User: What is the target, and where does the antibody sit on it?

Advisor: It is ferrous iron transport protein A from Chloroflexota. The site spans a helix bearing charged side chains, a hydrophobic loop and neighbouring strands. All structures and binding effects described here are computed predictions, not laboratory measurements.

User: Here are the target and the starting Fv, numbered sequentially along each chain.

Target: MQQVVPREVADGSEQPQQSLTDLRPGACGRVTHIAAACQGSERRRLMDLGIVPGTLITVEMRSPAGNPTAYRVRGALIALRQEQARFVGVVALQEGAYNE

Starting Fv: VH: DVQLQESGPSLVKPSQTLSLTCSVTGDSISSNFWSWIRKFPGNRLEYMGYVYYGGRTEYNPSLKSRISITRDTSKNQYYLDLNSVTTEDTATYYCANEALDYWGQGTLVTVSA VL: DIVLTQSPATLSVTPGNSVSLSCRASQSIYILLHWYQQKSHESPRLLIKYASKSESGIPSRFSGSGSGTDFTLSINSVETEDFGMYFCQQSLTPPWTFGGGTKLEIK

Structure prediction before any mutation:
Amino acid sequence: MQQVVPREVADGSEQPQQSLTDLRPGACGRVTHIAAACQGSERRRLMDLGIVPGTLITVEMRSPAGNPTAYRVRGALIALRQEQARFVGVVALQEGAYNE
Amino acid sequence: DVQLQESGPSLVKPSQTLSLTCSVTGDSISSNFWSWIRKFPGNRLEYMGYVYYGGRTEYNPSLKSRISITRDTSKNQYYLDLNSVTTEDTATYYCANEALDYWGQGTLVTVSA
Amino acid sequence: DIVLTQSPATLSVTPGNSVSLSCRASQSIYILLHWYQQKSHESPRLLIKYASKSESGIPSRFSGSGSGTDFTLSINSVETEDFGMYFCQQSLTPPWTFGGGTKLEIK
Repeated sequence: MQQVVPREVADGSEQPQQSLTDLRPGACGRVTHIAAACQGSERRRLMDLGIVPGTLITVEMRSPAGNPTAYRVRGALIALRQEQARFVGVVALQEGAYNE
Repeated sequence: DVQLQESGPSLVKPSQTLSLTCSVTGDSISSNFWSWIRKFPGNRLEYMGYVYYGGRTEYNPSLKSRISITRDTSKNQYYLDLNSVTTEDTATYYCANEALDYWGQGTLVTVSA
Repeated sequence: DIVLTQSPATLSVTPGNSVSLSCRASQSIYILLHWYQQKSHESPRLLIKYASKSESGIPSRFSGSGSGTDFTLSINSVETEDFGMYFCQQSLTPPWTFGGGTKLEIK
């Protein structure tokens, strides 16, 4: 299960990078990390919500305005804006789970 | 440039608590995940658990009744306490960051009468 | 727990030759497989993360491949500094687990 559209990295190589925002509605992913670029109170908020390595997250719905998206984290429904969710690294647990 | 260093006693008697300190320099521990791993004689590695913001932890279930990982952000240190040790807890203990790309040098702890 | 089985247990090689080390998982772990090197009296060193992504500063002769249950670490043109232990580790399902290791030694 590989991401087809890799994001460019600083050294010029292409490598798959997958965040929570890359999961389509209904998909399930497991948190791998919180991106190093996410620091301070923003990072702490994600941890307070239970978004830590090993946690399972399901995309419940995405608002028509594109902001925010509802995720299920450890049984709780959590709304995240794209600016927050993009820092959450994931691996999808289902085939075809990434955005089309 | 993050550096981690383990410290603590190298010899612990059975039934006592094994207590180790990890000192972190080059970054603050307050917002990241900080791990303990051990390597038994015979090269078997075991992930023990991690501590993060608010002192929250995730432990290996095999250790959950005996392990405590805590931190002190003012000292930039985090700690391992392993209760009721036996000779089977003899191992080299490592501290490491979330990604397991920064490790301490390791400290051998021998559990012996 | 997810069991990772590494083979062979020991691999003897003459410097300059190429080798491949195997890691097999007891269930699919997708690409959540990482490779470490540990030389005598040193701590583990992360080489490859997410099956195939090299860490910064790792020589290009190290490469990783695989997904699902079958993973390979390849070392092209082994150098004398490469001898030591190699471990795989999964990060899909807690508790995270390590393979039993492959010892790479001089022939």

How do they meet?

Advisor: Antibody residues carry HC or LC, for heavy or light chain; unprefixed residues are the target's. HC Phe33, HC Tyr52 and LC Trp96 cover a hydrophobic patch formed by Met47, Val52 and Pro53. Heavy-chain salt bridges reach Arg43, Asp48 and Arg74, while the light chain lies over Thr32, Val91 and Leu93.

User: What does LC W96F do?

Advisor: Computed binding goes down sharply. LC Trp96 rests against Pro53 and Gly54, and with phenylalanine the antibody cannot be placed reliably. The smaller ring may leave a gap in this setting.

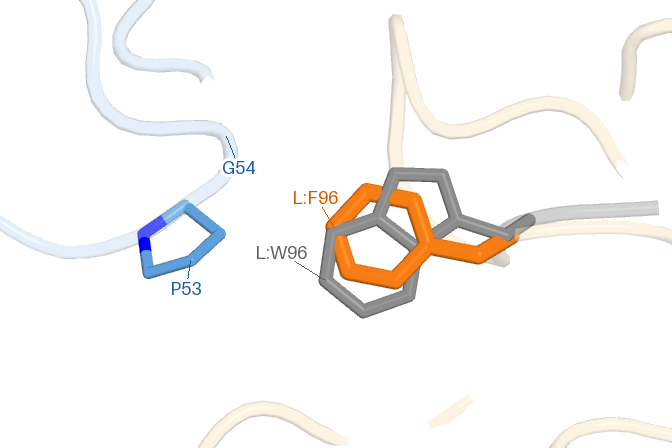
LC W96F beside Pro53 and Gly54, with the old side chain gray, the new one orange and target residues blue. Only one of the repeated predictions is pictured each time, with dashes for its possible hydrogen bonds; the description keeps to bonds found in a majority of the models.

User: And HC Y52L/R56Y?

Advisor: This mutant scores far below the start. HC Tyr52 normally covers Met47 and Val52, and HC Arg56 pairs with Asp48. No dependable complex emerges; losing the ring, the charge or both could be responsible.

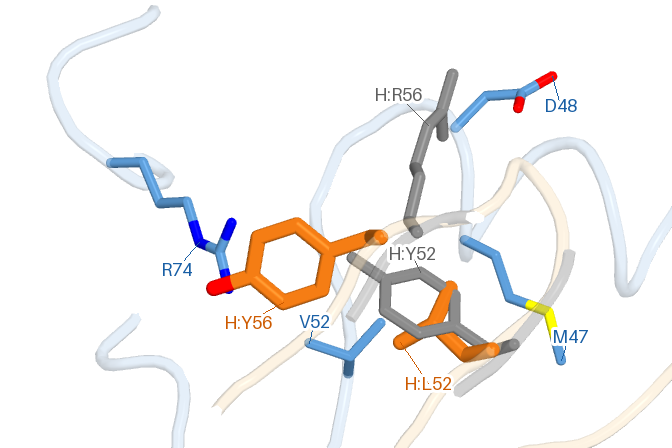
HC Y52L/R56Y overlaid on the earlier pose, near Met47, Asp48, Val52 and Arg74.

User: What about LC W96L?

Advisor: It is a large predicted loss, with no clear binding position. Like phenylalanine, leucine offers less surface than tryptophan, perhaps too little to cover Pro53 and Gly54 here.

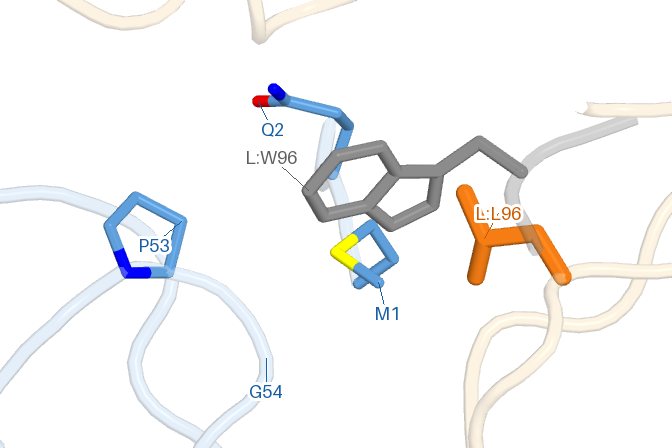
LC W96L with target residues including Pro53 and Gly54.

User: How does HC Y50W fare?

Advisor: It is expected to hurt. HC Tyr50 hydrogen-bonds to the Pro53 backbone. Tryptophan lacks the hydroxyl and may crowd that loop, though the mutant's placement is too uncertain to tell.

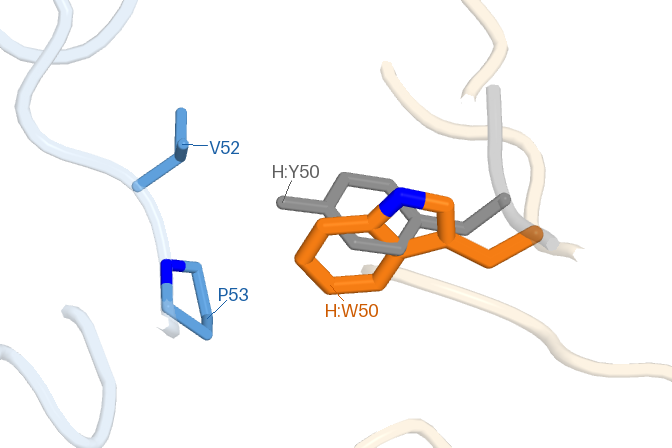
HC Y50W next to Val52 and Pro53.

User: What happens with HC F33I/LC L32S?

Advisor: Computed binding goes far down. HC Phe33 spans Ile34, Met47, Val52 and Pro53, and LC Leu32 meets Val91. Both changes remove hydrophobic surface, which may explain why no convincing arrangement remains, but their effects cannot be separated.

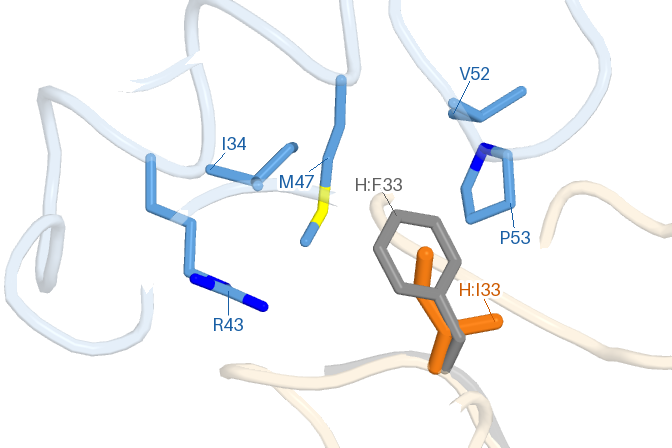
HC F33I overlaid on the earlier pose, among Ile34, Arg43, Met47, Val52 and Pro53.

User: What does HC S31D do?

Advisor: It scores above the start and becomes the current lead. HC Asp31 keeps the backbone hydrogen bond that serine makes to Arg43, and also lies against Arg44, forming a salt bridge. A negative charge plausibly suits this positive stretch of helix.

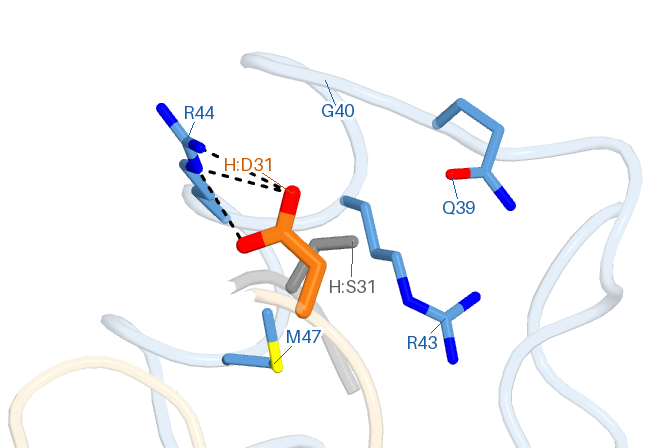
HC S31D near Gly40, Arg43 and Arg44.

User: And LC L92E/W96F on that lead?

Advisor: The pair is expected to hurt badly. In the lead, LC Leu92 touches Leu93 and bonds through its backbone to Arg30, while LC Trp96 meets Pro53. The mutant has no trustworthy pose. A charge beside Leu93 may be unwelcome, but LC W96F alone could account for the loss.

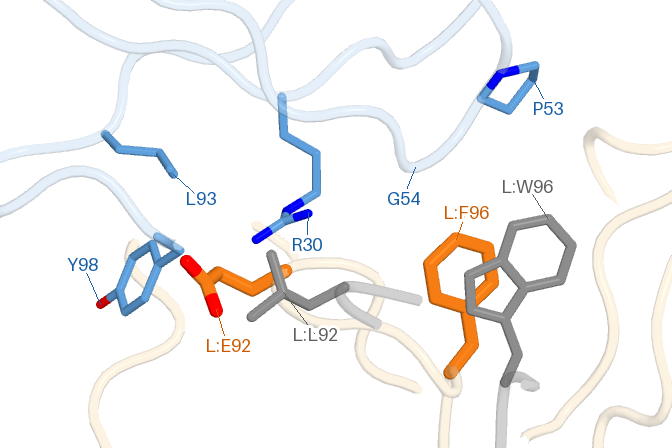
LC L92E/W96F with Arg30, Pro53, Gly54 and Leu93.

User: How about LC L32V/L92F?

Advisor: This is a predicted gain, and both changes join the current lead. LC Phe92 keeps the Arg30 hydrogen bond and Leu93 contact, and now also lies against Arg30, as aromatic rings often do with arginine. The shorter LC Val32 keeps Val91 but leaves Thr32.

The antibody also shifts: LC Ile31 reaches Pro16, HC Tyr50 loses its bond to Pro53, and packing lapses between HC Arg56 and Asp48 and between HC Glu98 and Pro53. Neither change can take sole credit.

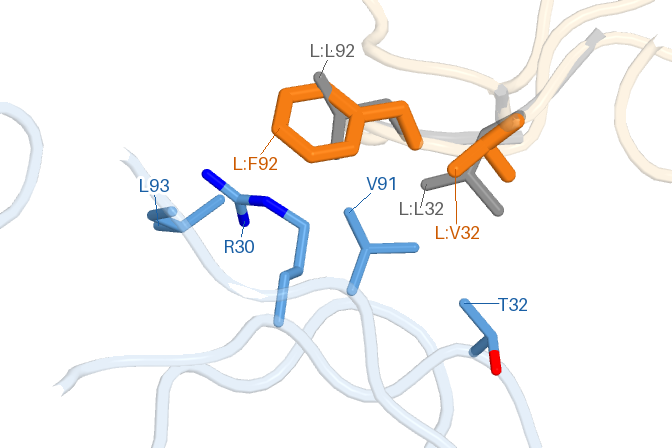
LC L32V/L92F near Arg30, Thr32, Val91 and Leu93, with the old binder overlaid on the new pose.

User: What comes of HC F33V/LC Y50H?

Advisor: It scores far below the current lead. HC Phe33 covers the hydrophobic patch, and LC Tyr50 meets Gln17 and Thr32. Valine may be too short and histidine too small or polar, but there is no reliable structure to distinguish these possibilities.

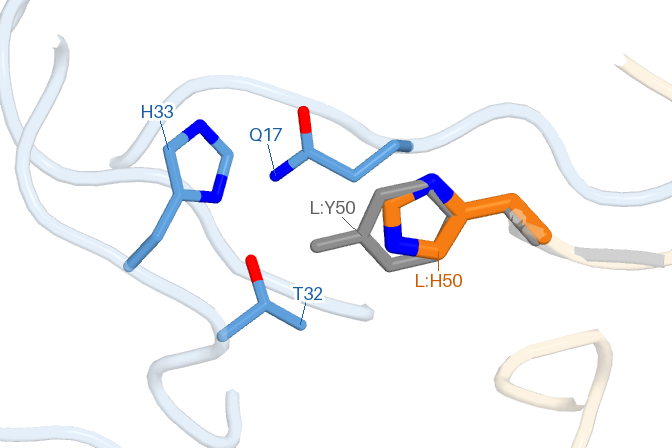
LC Y50H overlaid on the earlier pose, beside Gln17, Thr32 and His33.

User: And HC F33L/LC I31P?

Advisor: Computed binding goes down. HC Leu33 keeps Pro53 but loses Met47 and Val52, and LC Pro31 gives up isoleucine's contacts with Gln15 and Pro16. HC Asp31 gains a bond to the Gly40 backbone while losing its packing against Arg44. Thinner coverage or proline's backbone constraint could explain the result.

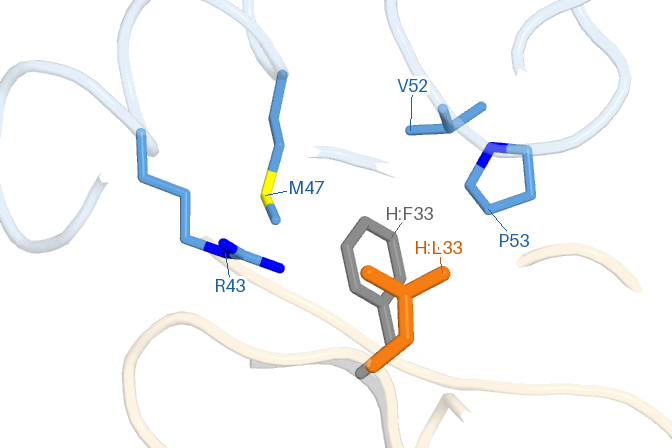
HC F33L facing Arg43, Met47, Val52 and Pro53.

User: What about HC F33L/LC W96F?

Advisor: Computed binding goes up, making this the current lead. HC Leu33 keeps Met47 and Val52 but leaves Pro53, which LC Phe96 touches just as tryptophan does. HC Asp31 bonds to the Gly40 backbone, and HC Arg56 and HC Glu98 settle back against Asp48 and Pro53, respectively.

Both changes appear in earlier losing mutants, so context matters. Two smaller side chains may let the patch seat more closely together, or the inherited light-chain changes may make them tolerable.

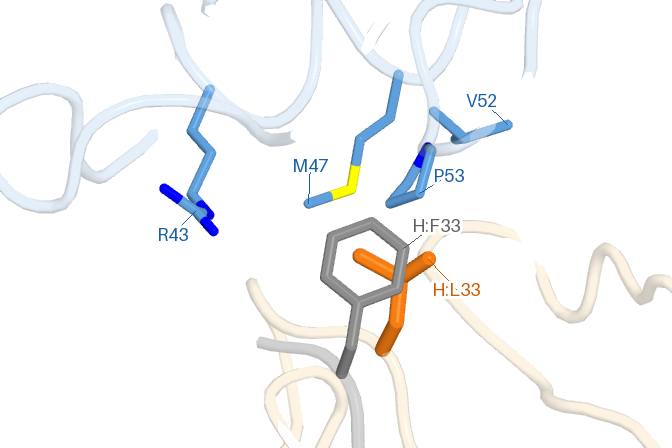
HC F33L among Arg43, Met47, Val52 and Pro53.

User: What does LC Y30D do?

Advisor: It brings a predicted loss. LC Tyr30 lies across Val91, Leu93 and Gln94 and hydrogen-bonds to the Gln94 backbone. Aspartate retains only Val91, and is probably too short and too polar for this surface.

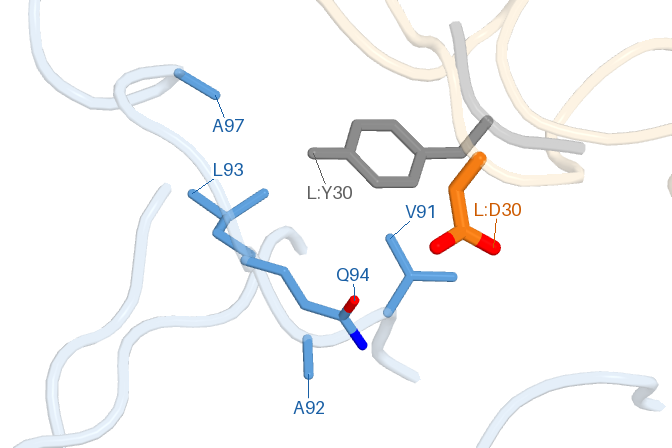
LC Y30D alongside Val91, Leu93 and Gln94.

User: And LC K53Q?

Advisor: It scores about level with the current lead, which stays. Lysine only grazes Glu14 and glutamine only grazes Gln17, so neither seems to contribute much.

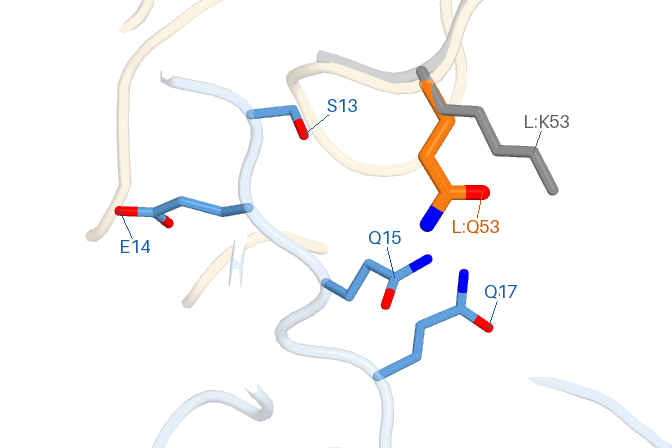
LC K53Q near Glu14 and Gln17.

User: How does LC I31M compare?

Advisor: Computed binding is essentially unchanged, so it is not kept. Isoleucine brushes Pro16 and Val91, whereas the longer methionine presses against both and Gln17. LC Val32 loses Val91, however, perhaps cancelling any benefit.

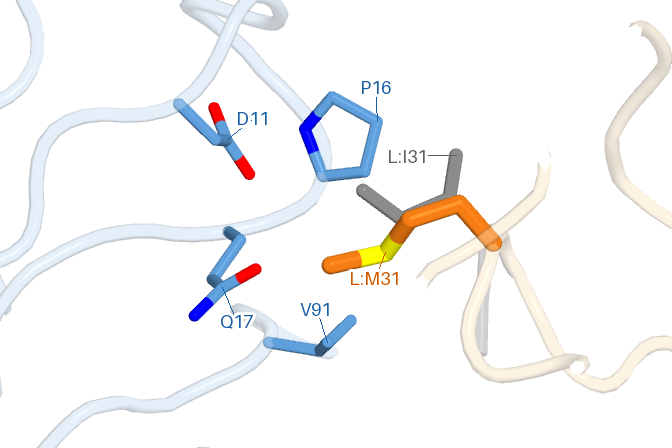
LC I31M with Asp11, Pro16, Gln17 and Val91.

User: What about LC T93I?

Advisor: The prediction is neutral, and the lead stands. Either side chain rests on Arg30, while HC Glu98 loses touch with Pro53. Extra hydrophobicity apparently adds little here.

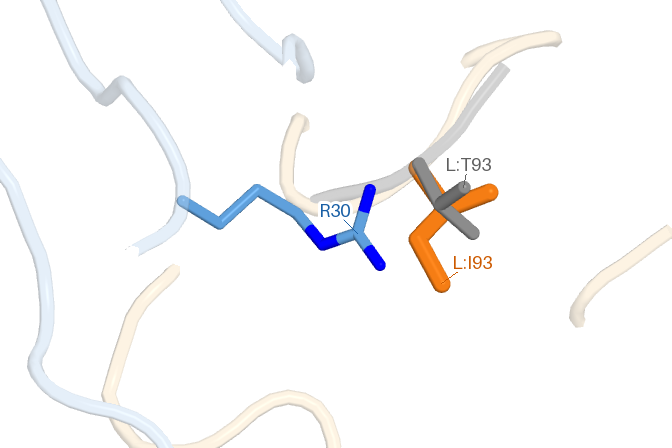
LC T93I beside Arg30.

User: What happens with HC N32Y/Y50I?

Advisor: A large predicted loss follows, leaving the binding position unresolved. HC Asn32 hydrogen-bonds to Arg43, whereas HC Tyr50 now only skims Val52 and Pro53. That makes the bulky replacement of asparagine a plausible cause, though neither change is isolated.

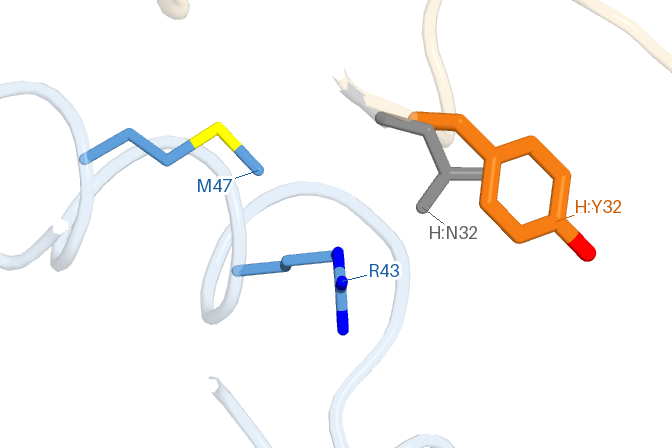
HC N32Y overlaid on the earlier pose, near Arg43 and Met47.

User: And HC Y53S?

Advisor: It is expected to help and joins the current lead. Tyrosine leans on Arg44 and Asp48; serine keeps Arg44, touches Met47 and hydrogen-bonds to Asp48. HC Asp31 also settles against Gly40, although HC Glu98 leaves Pro53. A small hydroxyl side chain seems to fit this helix better than a large ring.

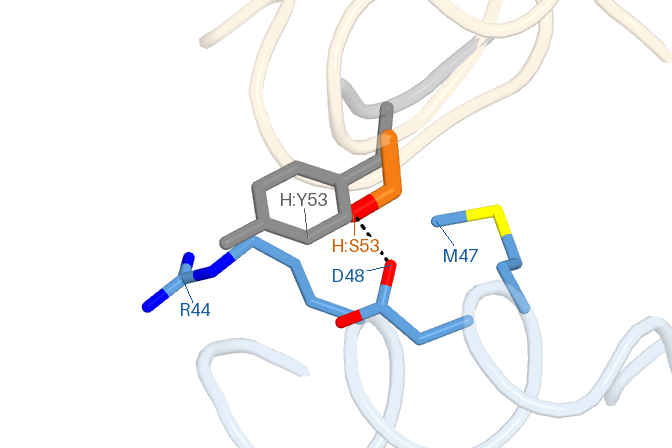
HC Y53S against Arg44, Met47 and Asp48.

User: How does LC I31V/Y50F do?

Advisor: It scores about the same as the current lead and is not carried forward. LC Val31 loosens isoleucine's contacts with Pro16 and Gln17, while LC Phe50 keeps Thr32 and adds Gln17 and His33. The two effects may offset each other.

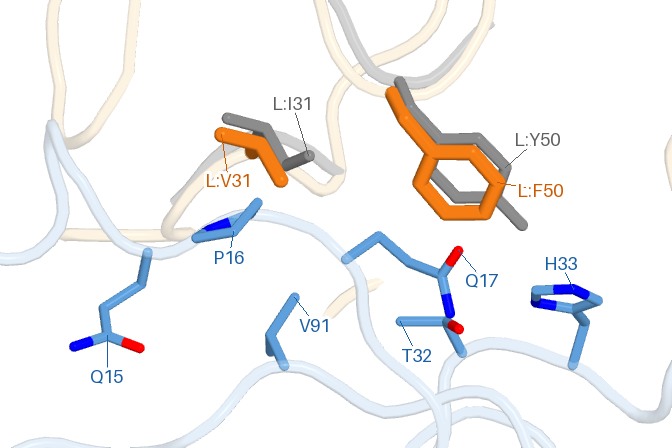
LC I31V/Y50F near Pro16, Gln17, Thr32 and His33.

User: Which design is best overall?

Advisor: The one carrying HC S31D/F33L/Y53S and LC L32V/L92F/W96F. It scores far above the start, and its interface is predicted with confidence.

Final Fv: VH: DVQLQESGPSLVKPSQTLSLTCSVTGDSISDNLWSWIRKFPGNRLEYMGYVYSGGRTEYNPSLKSRISITRDTSKNQYYLDLNSVTTEDTATYYCANEALDYWGQGTLVTVSA VL: DIVLTQSPATLSVTPGNSVSLSCRASQSIYIVLHWYQQKSHESPRLLIKYASKSESGIPSRFSGSGSGTDFTLSINSVETEDFGMYFCQQSFTPPFTFGGGTKLEIK

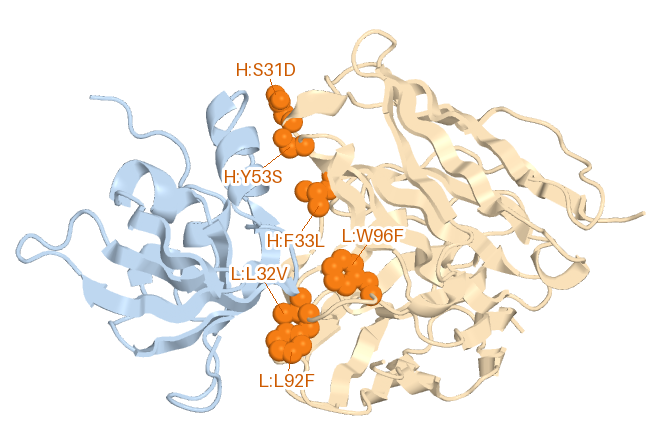
The final complex, with the target pale blue, the binder pale orange and side chains that differ from the start as orange spheres.

User: What does this target want from a binder?

Advisor: Along the helix, the predictions favor matched charges and compact polar side chains: HC Asp31 for Arg44, HC Asn32 and HC Glu98 for Arg43, and HC Ser53 and HC Arg56 for Asp48. Over Met47, Val52 and Pro53, they favor hydrophobic cover from HC Leu33, HC Tyr52 and LC Phe96, with HC 33 and LC 96 chosen together. Around Arg30, Val91 and Leu93, they favor aromatic rings at LC 30 and LC 92, alongside a small hydrophobic residue at LC 32. The changes at LC 53 and LC 93 make little predicted difference.

The predictions argue against aspartate at LC 30, tryptophan at HC 50 and shrinking LC 96 alone in the starting design. On the weaker evidence of paired changes, they also disfavor isoleucine or valine at HC 33, proline at LC 31, and replacing the polar partners of Arg43 and Asp48 with bulky rings.